Swapping residues in a minibinder against a bacterial Sel1 repeat protein

The target is a bacterial Sel1 repeat protein: MENAGLMSWHVERSEEEIAEMKELAEQGNAAAQTEYGKCLLFGKGVEVDGDAAYALFEKAAEQESEIAKMYMGHCLLYGIGVTKSEGKGYTMLDDALNYNYPNSGSSQPQAGYSNFQEEDLCQLFWDLGDALENSLGVVRNYRVACYYYDMLNSWGHPEGAERRANFKKFLFFYRKIN

The starting minibinder is: MTTEEQIYIQLHRYGHLVRLLQKIENSPDVTSEANLDEMETVLGKIERVVAILRRLAAQAREERRAQ

Backbone model:
Amino acid sequence: MENAGLMSWHVERSEEEIAEMKELAEQGNAAAQTEYGKCLLFGKGVEVDGDAAYALFEKAAEQESEIAKMYMGHCLLYGIGVTKSEGKGYTMLDDALNYNYPNSGSSQPQAGYSNFQEEDLCQLFWDLGDALENSLGVVRNYRVACYYYDMLNSWGHPEGAERRANFKKFLFFYRKIN
Amino acid sequence: MTTEEQIYIQLHRYGHLVRLLQKIENSPDVTSEANLDEMETVLGKIERVVAILRRLAAQAREERRAQ
């Protein structure tokens, strides 16, 4: 069974939940704007619409949604609904990581500091790993990319391990030269 | 995540932040309000990375003494 547009950490939404999110987003609710934007971004029960997703994230970010700022970074990194800017995209994603883990390397967010869910953190680790592996707005670093993929694997999401496995052969080659 | 792994992440982050400052250096007007605001933002991030690296270095030294 394949779901080509969704990752194992993406939360499924019912038609009723999506309709409610859409209505609240139209009323200006920042959390709903962010969550409905994610549905449009990934095609969760609605047709993919990157332009609408980015517009919703912008509105939520104006209301200080740190989750929406992260997803703006995602959109900028990949050029979804906005002109691609890999450097700005990577910076916003790294900012989101620092927001959740201010001591860096800790897997435990500060108490009462963030409303990020597992879905958002996994997407963040995936995007950061991808950026470091493929030099998206940042100098390539296979070692650090693997640390982010390992975070996904430690949470039980197989996509990280699958990327990690291909990466392992390249790490041995790199280490022998240096 | 080990102390060594955390150090590698922060060293990489430090390098990235320095490259952002280099983009400001190459700007036609380094003292523009936009460039000064960006410089302050990046410098604040560098200060945080330096503080974390100092803590990680002390932690690594303590771990080596325990061996």

All structures and binding effects here are computed estimates, untested by experiment.

The first step is Q6->R/Q10->D/R13->I/L20->A. Binder Q6 rests on target G105, Q10 hydrogen-bonds to S104, and R13 makes a salt bridge with D94 and a hydrogen bond to N98; L20 has no consistent contact. The variant scores far below the start, which remains the working design. It has no reliable pose. Removing arginine and adding aspartate near an acidic patch may be responsible.

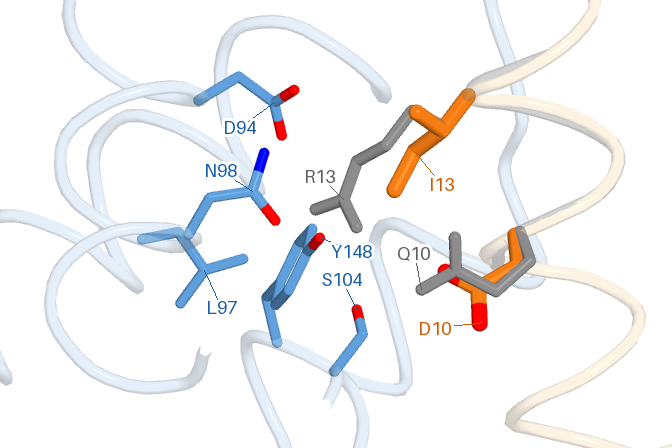
R13->I and Q10->D near target D94, N98 and S104, with old side chains gray, new ones orange and target residues blue. Each close-up shows one of several predicted models, with close polar atoms joined by dashes; the description keeps to bonds found in a majority of the models.

Next comes E5->L/Y8->Q/H16->Y/R19->H. E5 lies against target Y147, Y8 against R143 and Y147, H16 against Y90 and V138, and R19 against V139. Predicted binding is far worse. The binder's placement becomes uncertain, and with changes all along the first helix, no single swap can be blamed.

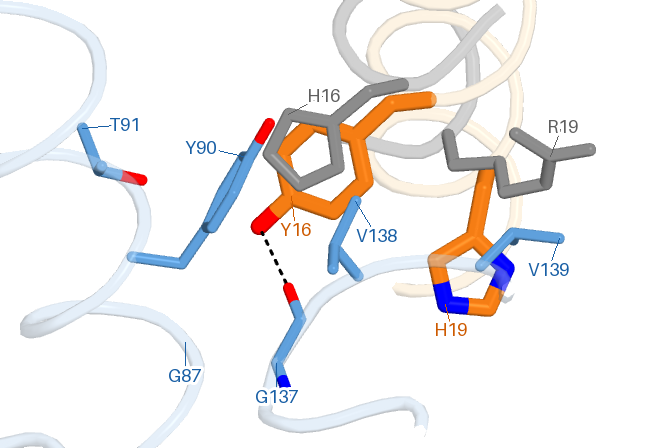
H16->Y and R19->H near target Y90, V138 and V139.

Q6->R/R13->I/R19->A/R55->K alters the residues facing target G105, D94 and V139, plus R55, which only grazes N103. This is expected to hurt badly. No convincing complex forms in the model. Isoleucine cannot pair with D94, so the missing salt bridge is a suspect.

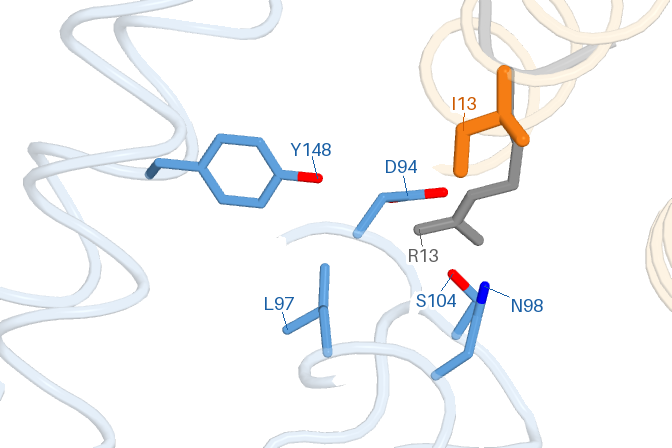
R13->I near target D94, L97 and N98.

Q6->E/R13->V narrows the change to the residue on target G105 and the one bonded to D94 and N98. It scores far below the working design, without a dependable pose. Losing R13 is common to this step and both earlier R13 variants, though Q6 changes each time too.

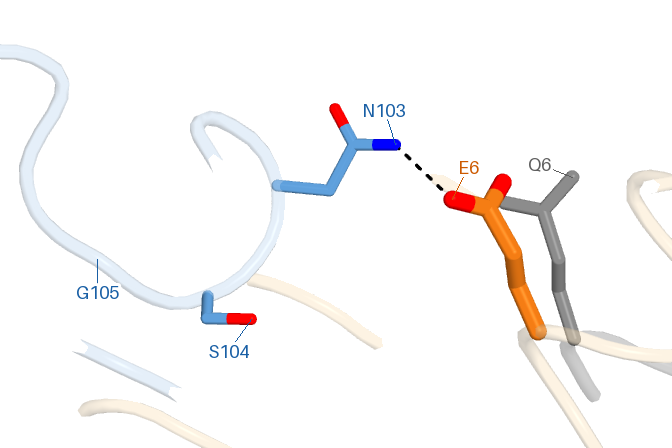
Q6->E beside target N103, S104 and G105.

In E5->A/Q6->K, the old side chains touch target Y147 and G105, respectively. Predicted binding is about the same, and the swaps are not kept. A5 still meets Y147, while K6 only brushes the S104 to S106 loop. Binder R55 gains a hydrogen bond to the N103 backbone, but M1 and I9 lose Y147. Position 6 seems fairly tolerant, which points further toward R13 in the earlier drops.

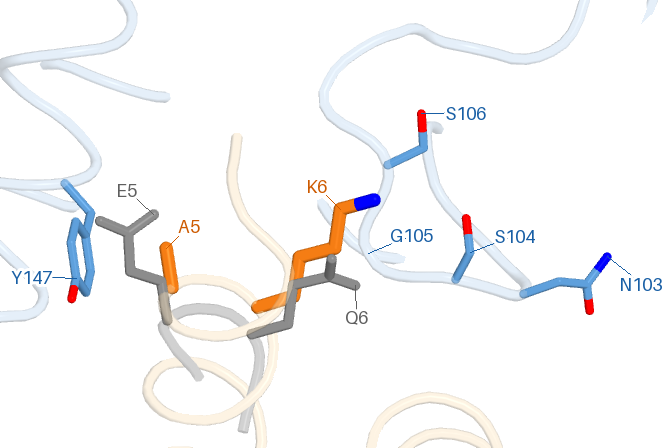
Q6->K and E5->A near target G105 and Y147.

H16->Y/R19->I replaces the histidine on target Y90 and V138 and the arginine on V139. The pair is expected to hurt. The model cannot place the binder with confidence; tyrosine may be too bulky here, or the long, charged arginine may be missed.

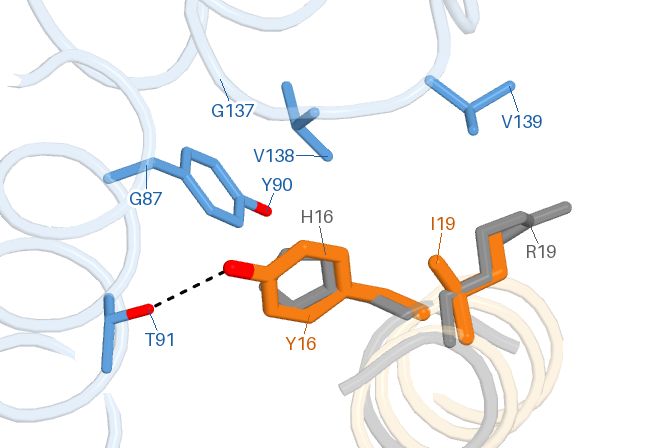
H16->Y and R19->I near target Y90, V138 and V139.

With H12->A/R48->K, the step replaces a histidine that packs against target L132, V138 and N141 and hydrogen-bonds to N141, along with an arginine skimming N98 and P102. The result scores below the working design and has no settled pose. Alanine offers neither the ring nor the hydrogen bond, making it the likelier cause.

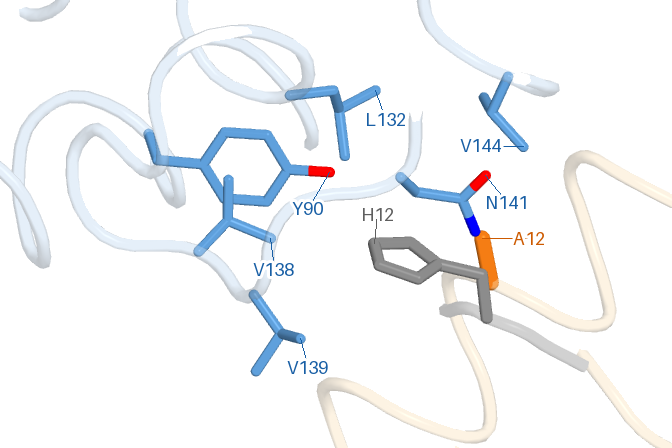
H12->A near target L132, V138 and N141.

E5->N/Y8->S changes two neighbors on target Y147, of which Y8 also touches R143. It is predicted to bind worse, and its pose is uncertain. Since position 5 has already accepted alanine, I suspect that serine is too small to cover the surface under Y8.

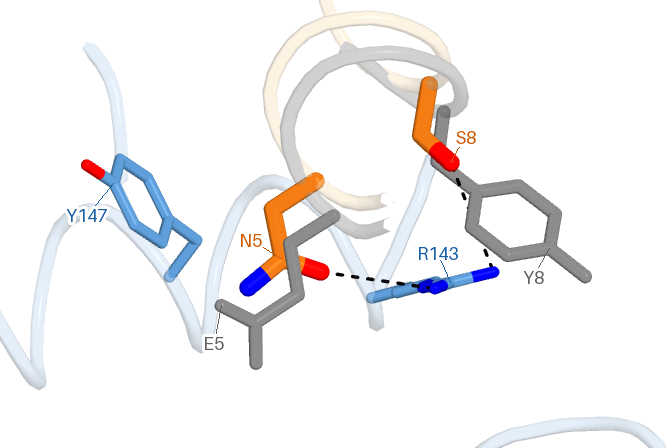
Y8->S and E5->N beside target R143 and Y147.

Then E5->D/H12->A shortens the side chain on target Y147 and the one bonded to N141. This is expected to hurt as well. No trustworthy pose emerges. Both H12->A variants fall back with different companion swaps, suggesting that the histidine matters.

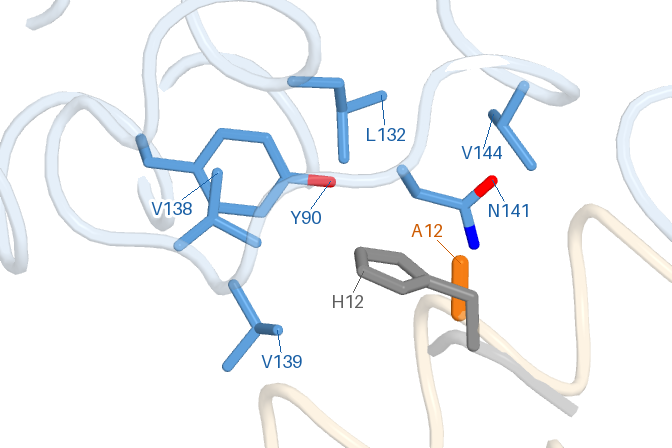
H12->A near target V138, V139 and N141.

M1->F/Q10->K changes the terminal methionine, which lies on target Y147 and M151, and the glutamine bonded to S104. The variant scores far above the start and becomes the working design. F1 keeps both contacts and adds Y101, F125 and Y148, a largely aromatic pocket that should suit a phenyl ring. K10 hydrogen-bonds to N98 and the Y101 backbone. Elsewhere, binder R13 adds a salt bridge to D95, I9 leaves V144, and H12 trades packing on L132 and V138 for a hydrogen bond to the V139 backbone. Either swap, or both, could drive the gain.

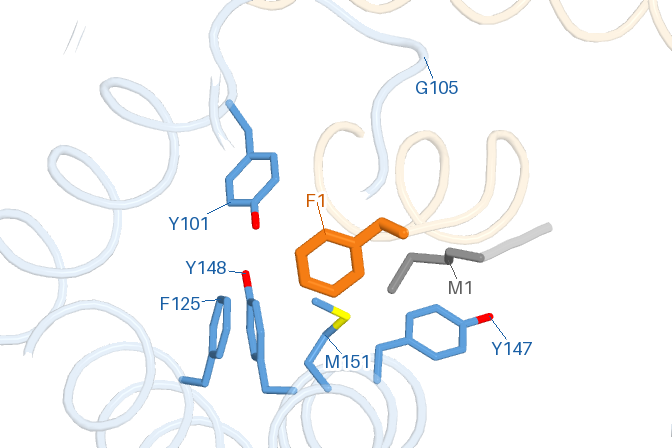
M1->F among target Y101, F125, Y147, Y148 and M151.

Y8->H/A34->E takes the tyrosine on target R143 and Y147 and an alanine with no regular target contact. Predicted binding hardly moves, so the working design stays. H8 keeps the same partners and E34 finds none. A smaller ring apparently suffices at position 8.

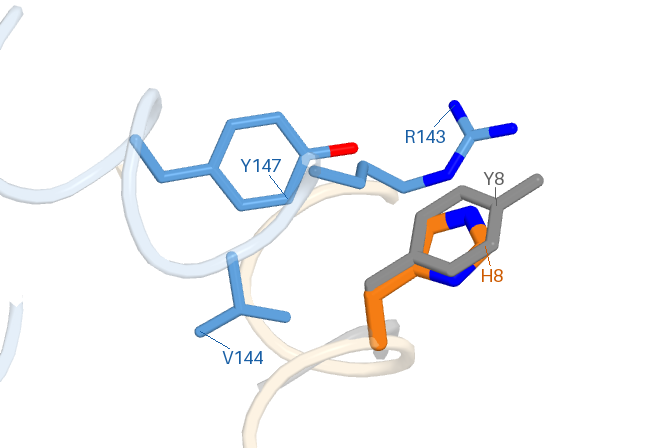
Y8->H beside target R143 and Y147.

In E5->H/K45->A, the old residues are the glutamate on target Y147 and a second-helix lysine that forms a salt bridge with D95. The variant is predicted to bind far worse, with no reliable placement. The lost charge pair is a plausible reason, although histidine may also fit poorly at position 5.

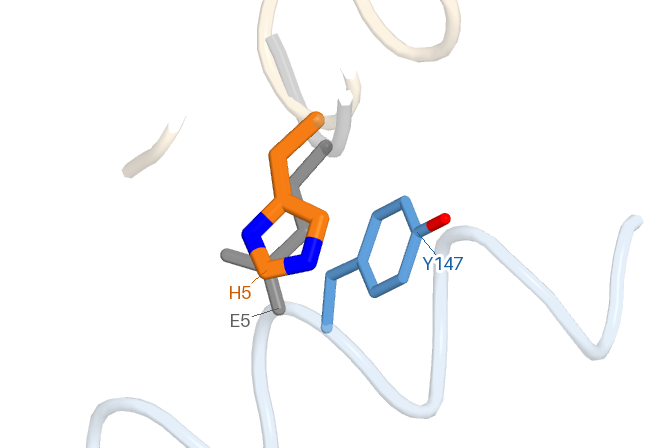
E5->H beside target Y147.

Y8->H/E33->P/V42->T/R48->Q combines the swap over target R143 and Y147 with three at positions lacking consistent contacts in the working design. It scores above that design and replaces it, with all four swaps carried forward. H8 holds its contacts, Q48 hydrogen-bonds to N98, and binder I52 now packs against N103. Y8->H looked neutral earlier, so a better-seated second helix may be the explanation. P33 and T42 stay off the target, and contacts cannot tell us their contribution.

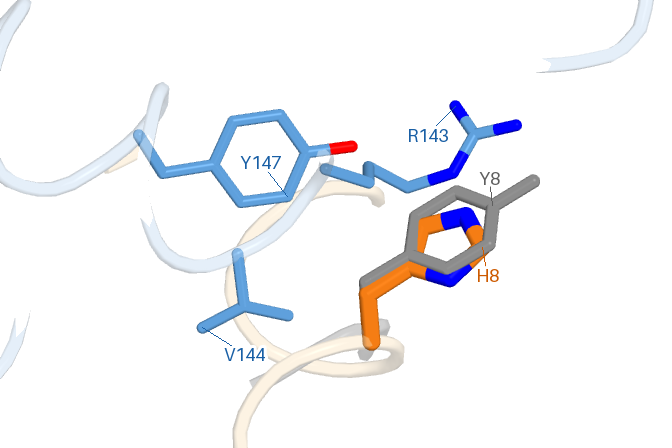
Y8->H near target R143, V144 and Y147.

Next is F1->E/H16->F/R19->K/R55->Y. F1 occupies the aromatic pocket, H16 touches target Y90 and now hydrogen-bonds to T91, R19 lies on V139, and R55 grazes P102 and N103. The set is expected to hurt severely. The model finds no firm pose. A carboxylate is a poor match for a hydrophobic pocket, and phenylalanine cannot make the bond to T91, so there are several possible causes.

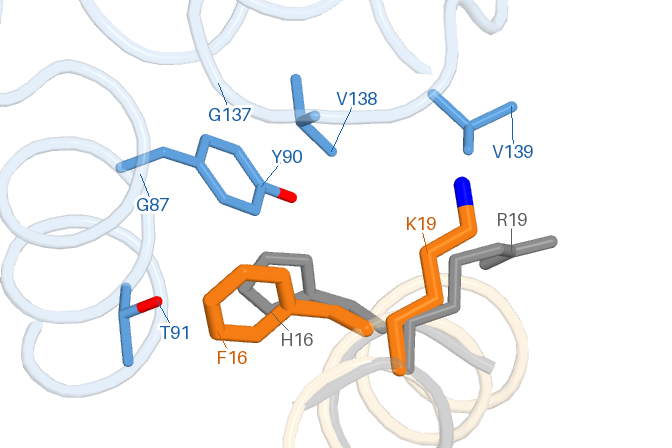
H16->F and R19->K near target Y90, T91 and V139.

F1->M/L20->A/M39->L/Q48->R reverts the pocket residue and the glutamine bonded to target N98. L20 only brushes T91, and M39 has no stable contact. This variant scores far below the working design. Of the pocket residues, M1 holds only M151, while A20, L39 and R48 have no lasting contacts. Binder Q6 also loses S104, though H12 regains L132. K10 is still present, so it cannot sustain the gain in this background, which suggests an important role for F1.

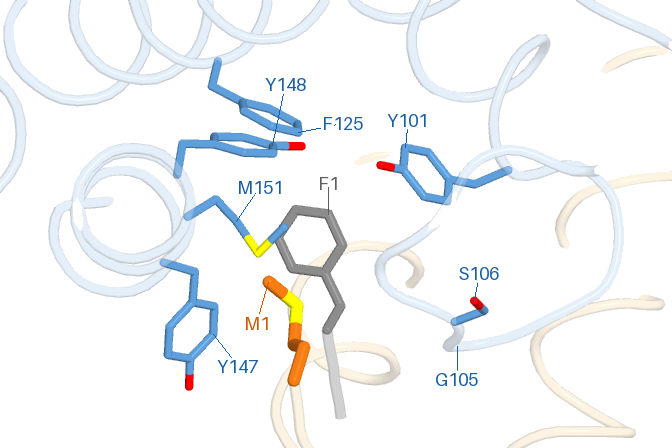
F1->M among target Y101, F125, Y148 and M151.

I9->V/Q48->N trims the isoleucine on target Y147 and Y148 and the glutamine bonded to N98. The prediction is essentially unchanged, and neither swap is adopted. V9 makes only glancing contacts, while N48 retains the N98 bond. Binder I52 loses N103, but R55 hydrogen-bonds to it. Both positions seem to tolerate slightly shorter side chains of similar chemistry.

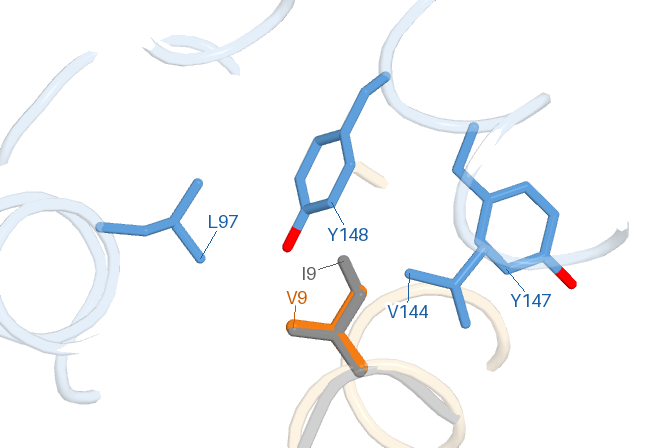
I9->V near target L97, V144, Y147 and Y148.

F1->Y/H8->Y/H12->N/R13->Y changes the pocket ring, the ring on target R143 and Y147, the histidine against V139 and N141, and the arginine bridging D94 and D95. Binding is predicted to be far worse, and the working design stands. Y1 loses Y101, F125 and Y148 and hydrogen-bonds to the Y147 backbone, perhaps because its hydroxyl resists burial. Y8 keeps the same partners, and N12 bonds to Y90 and N141. Y13 hydrogen-bonds to D95 but cannot form salt bridges. The changes at positions 1 and 13 look costliest, though neither is isolated.

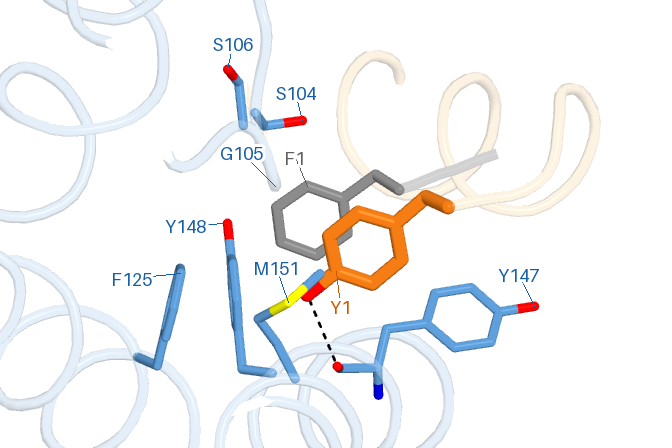
F1->Y near target G105, F125, Y147 and M151.

The best design overall carries M1->F/Y8->H/Q10->K/E33->P/V42->T/R48->Q and scores far above the start, with a confidently modeled interface: FTTEEQIHIKLHRYGHLVRLLQKIENSPDVTSPANLDEMETTLGKIEQVVAILRRLAAQAREERRAQ

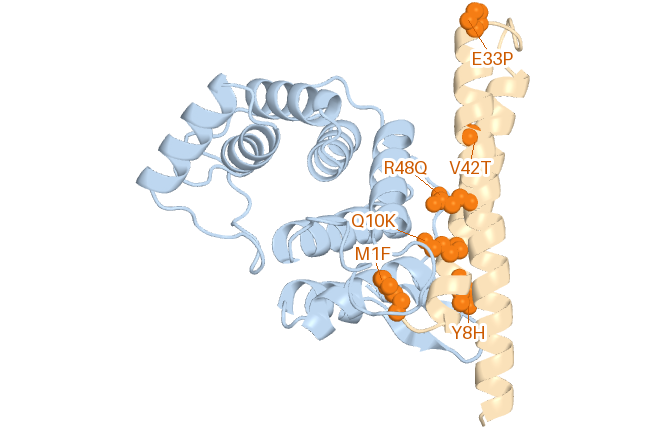
The final complex, with the target pale blue, the binder pale orange and the changed side chains as orange spheres.

For this target, the predictions favor phenylalanine at binder position 1, in the pocket formed by target Y101, F125, Y147, Y148 and M151. They also favor positive side chains, R13 and K45, opposite target D94 and D95. Hydrogen bonds from binder K10 and an amide at position 48 engage target N98. Binder H12 and H16 supply compact, polar rings against target V139, N141, Y90 and T91, with R19 alongside on V139. Around target Y147, position 8 takes tyrosine or histidine, and position 9 isoleucine or valine.

The predictions argue against methionine, tyrosine or glutamate at position 1, removing the charge at 13 or 45, alanine at 12, small or non-aromatic residues at 8, and larger rings at 16. Each of these comes from combined swaps, so treat the position-by-position rules as inferences.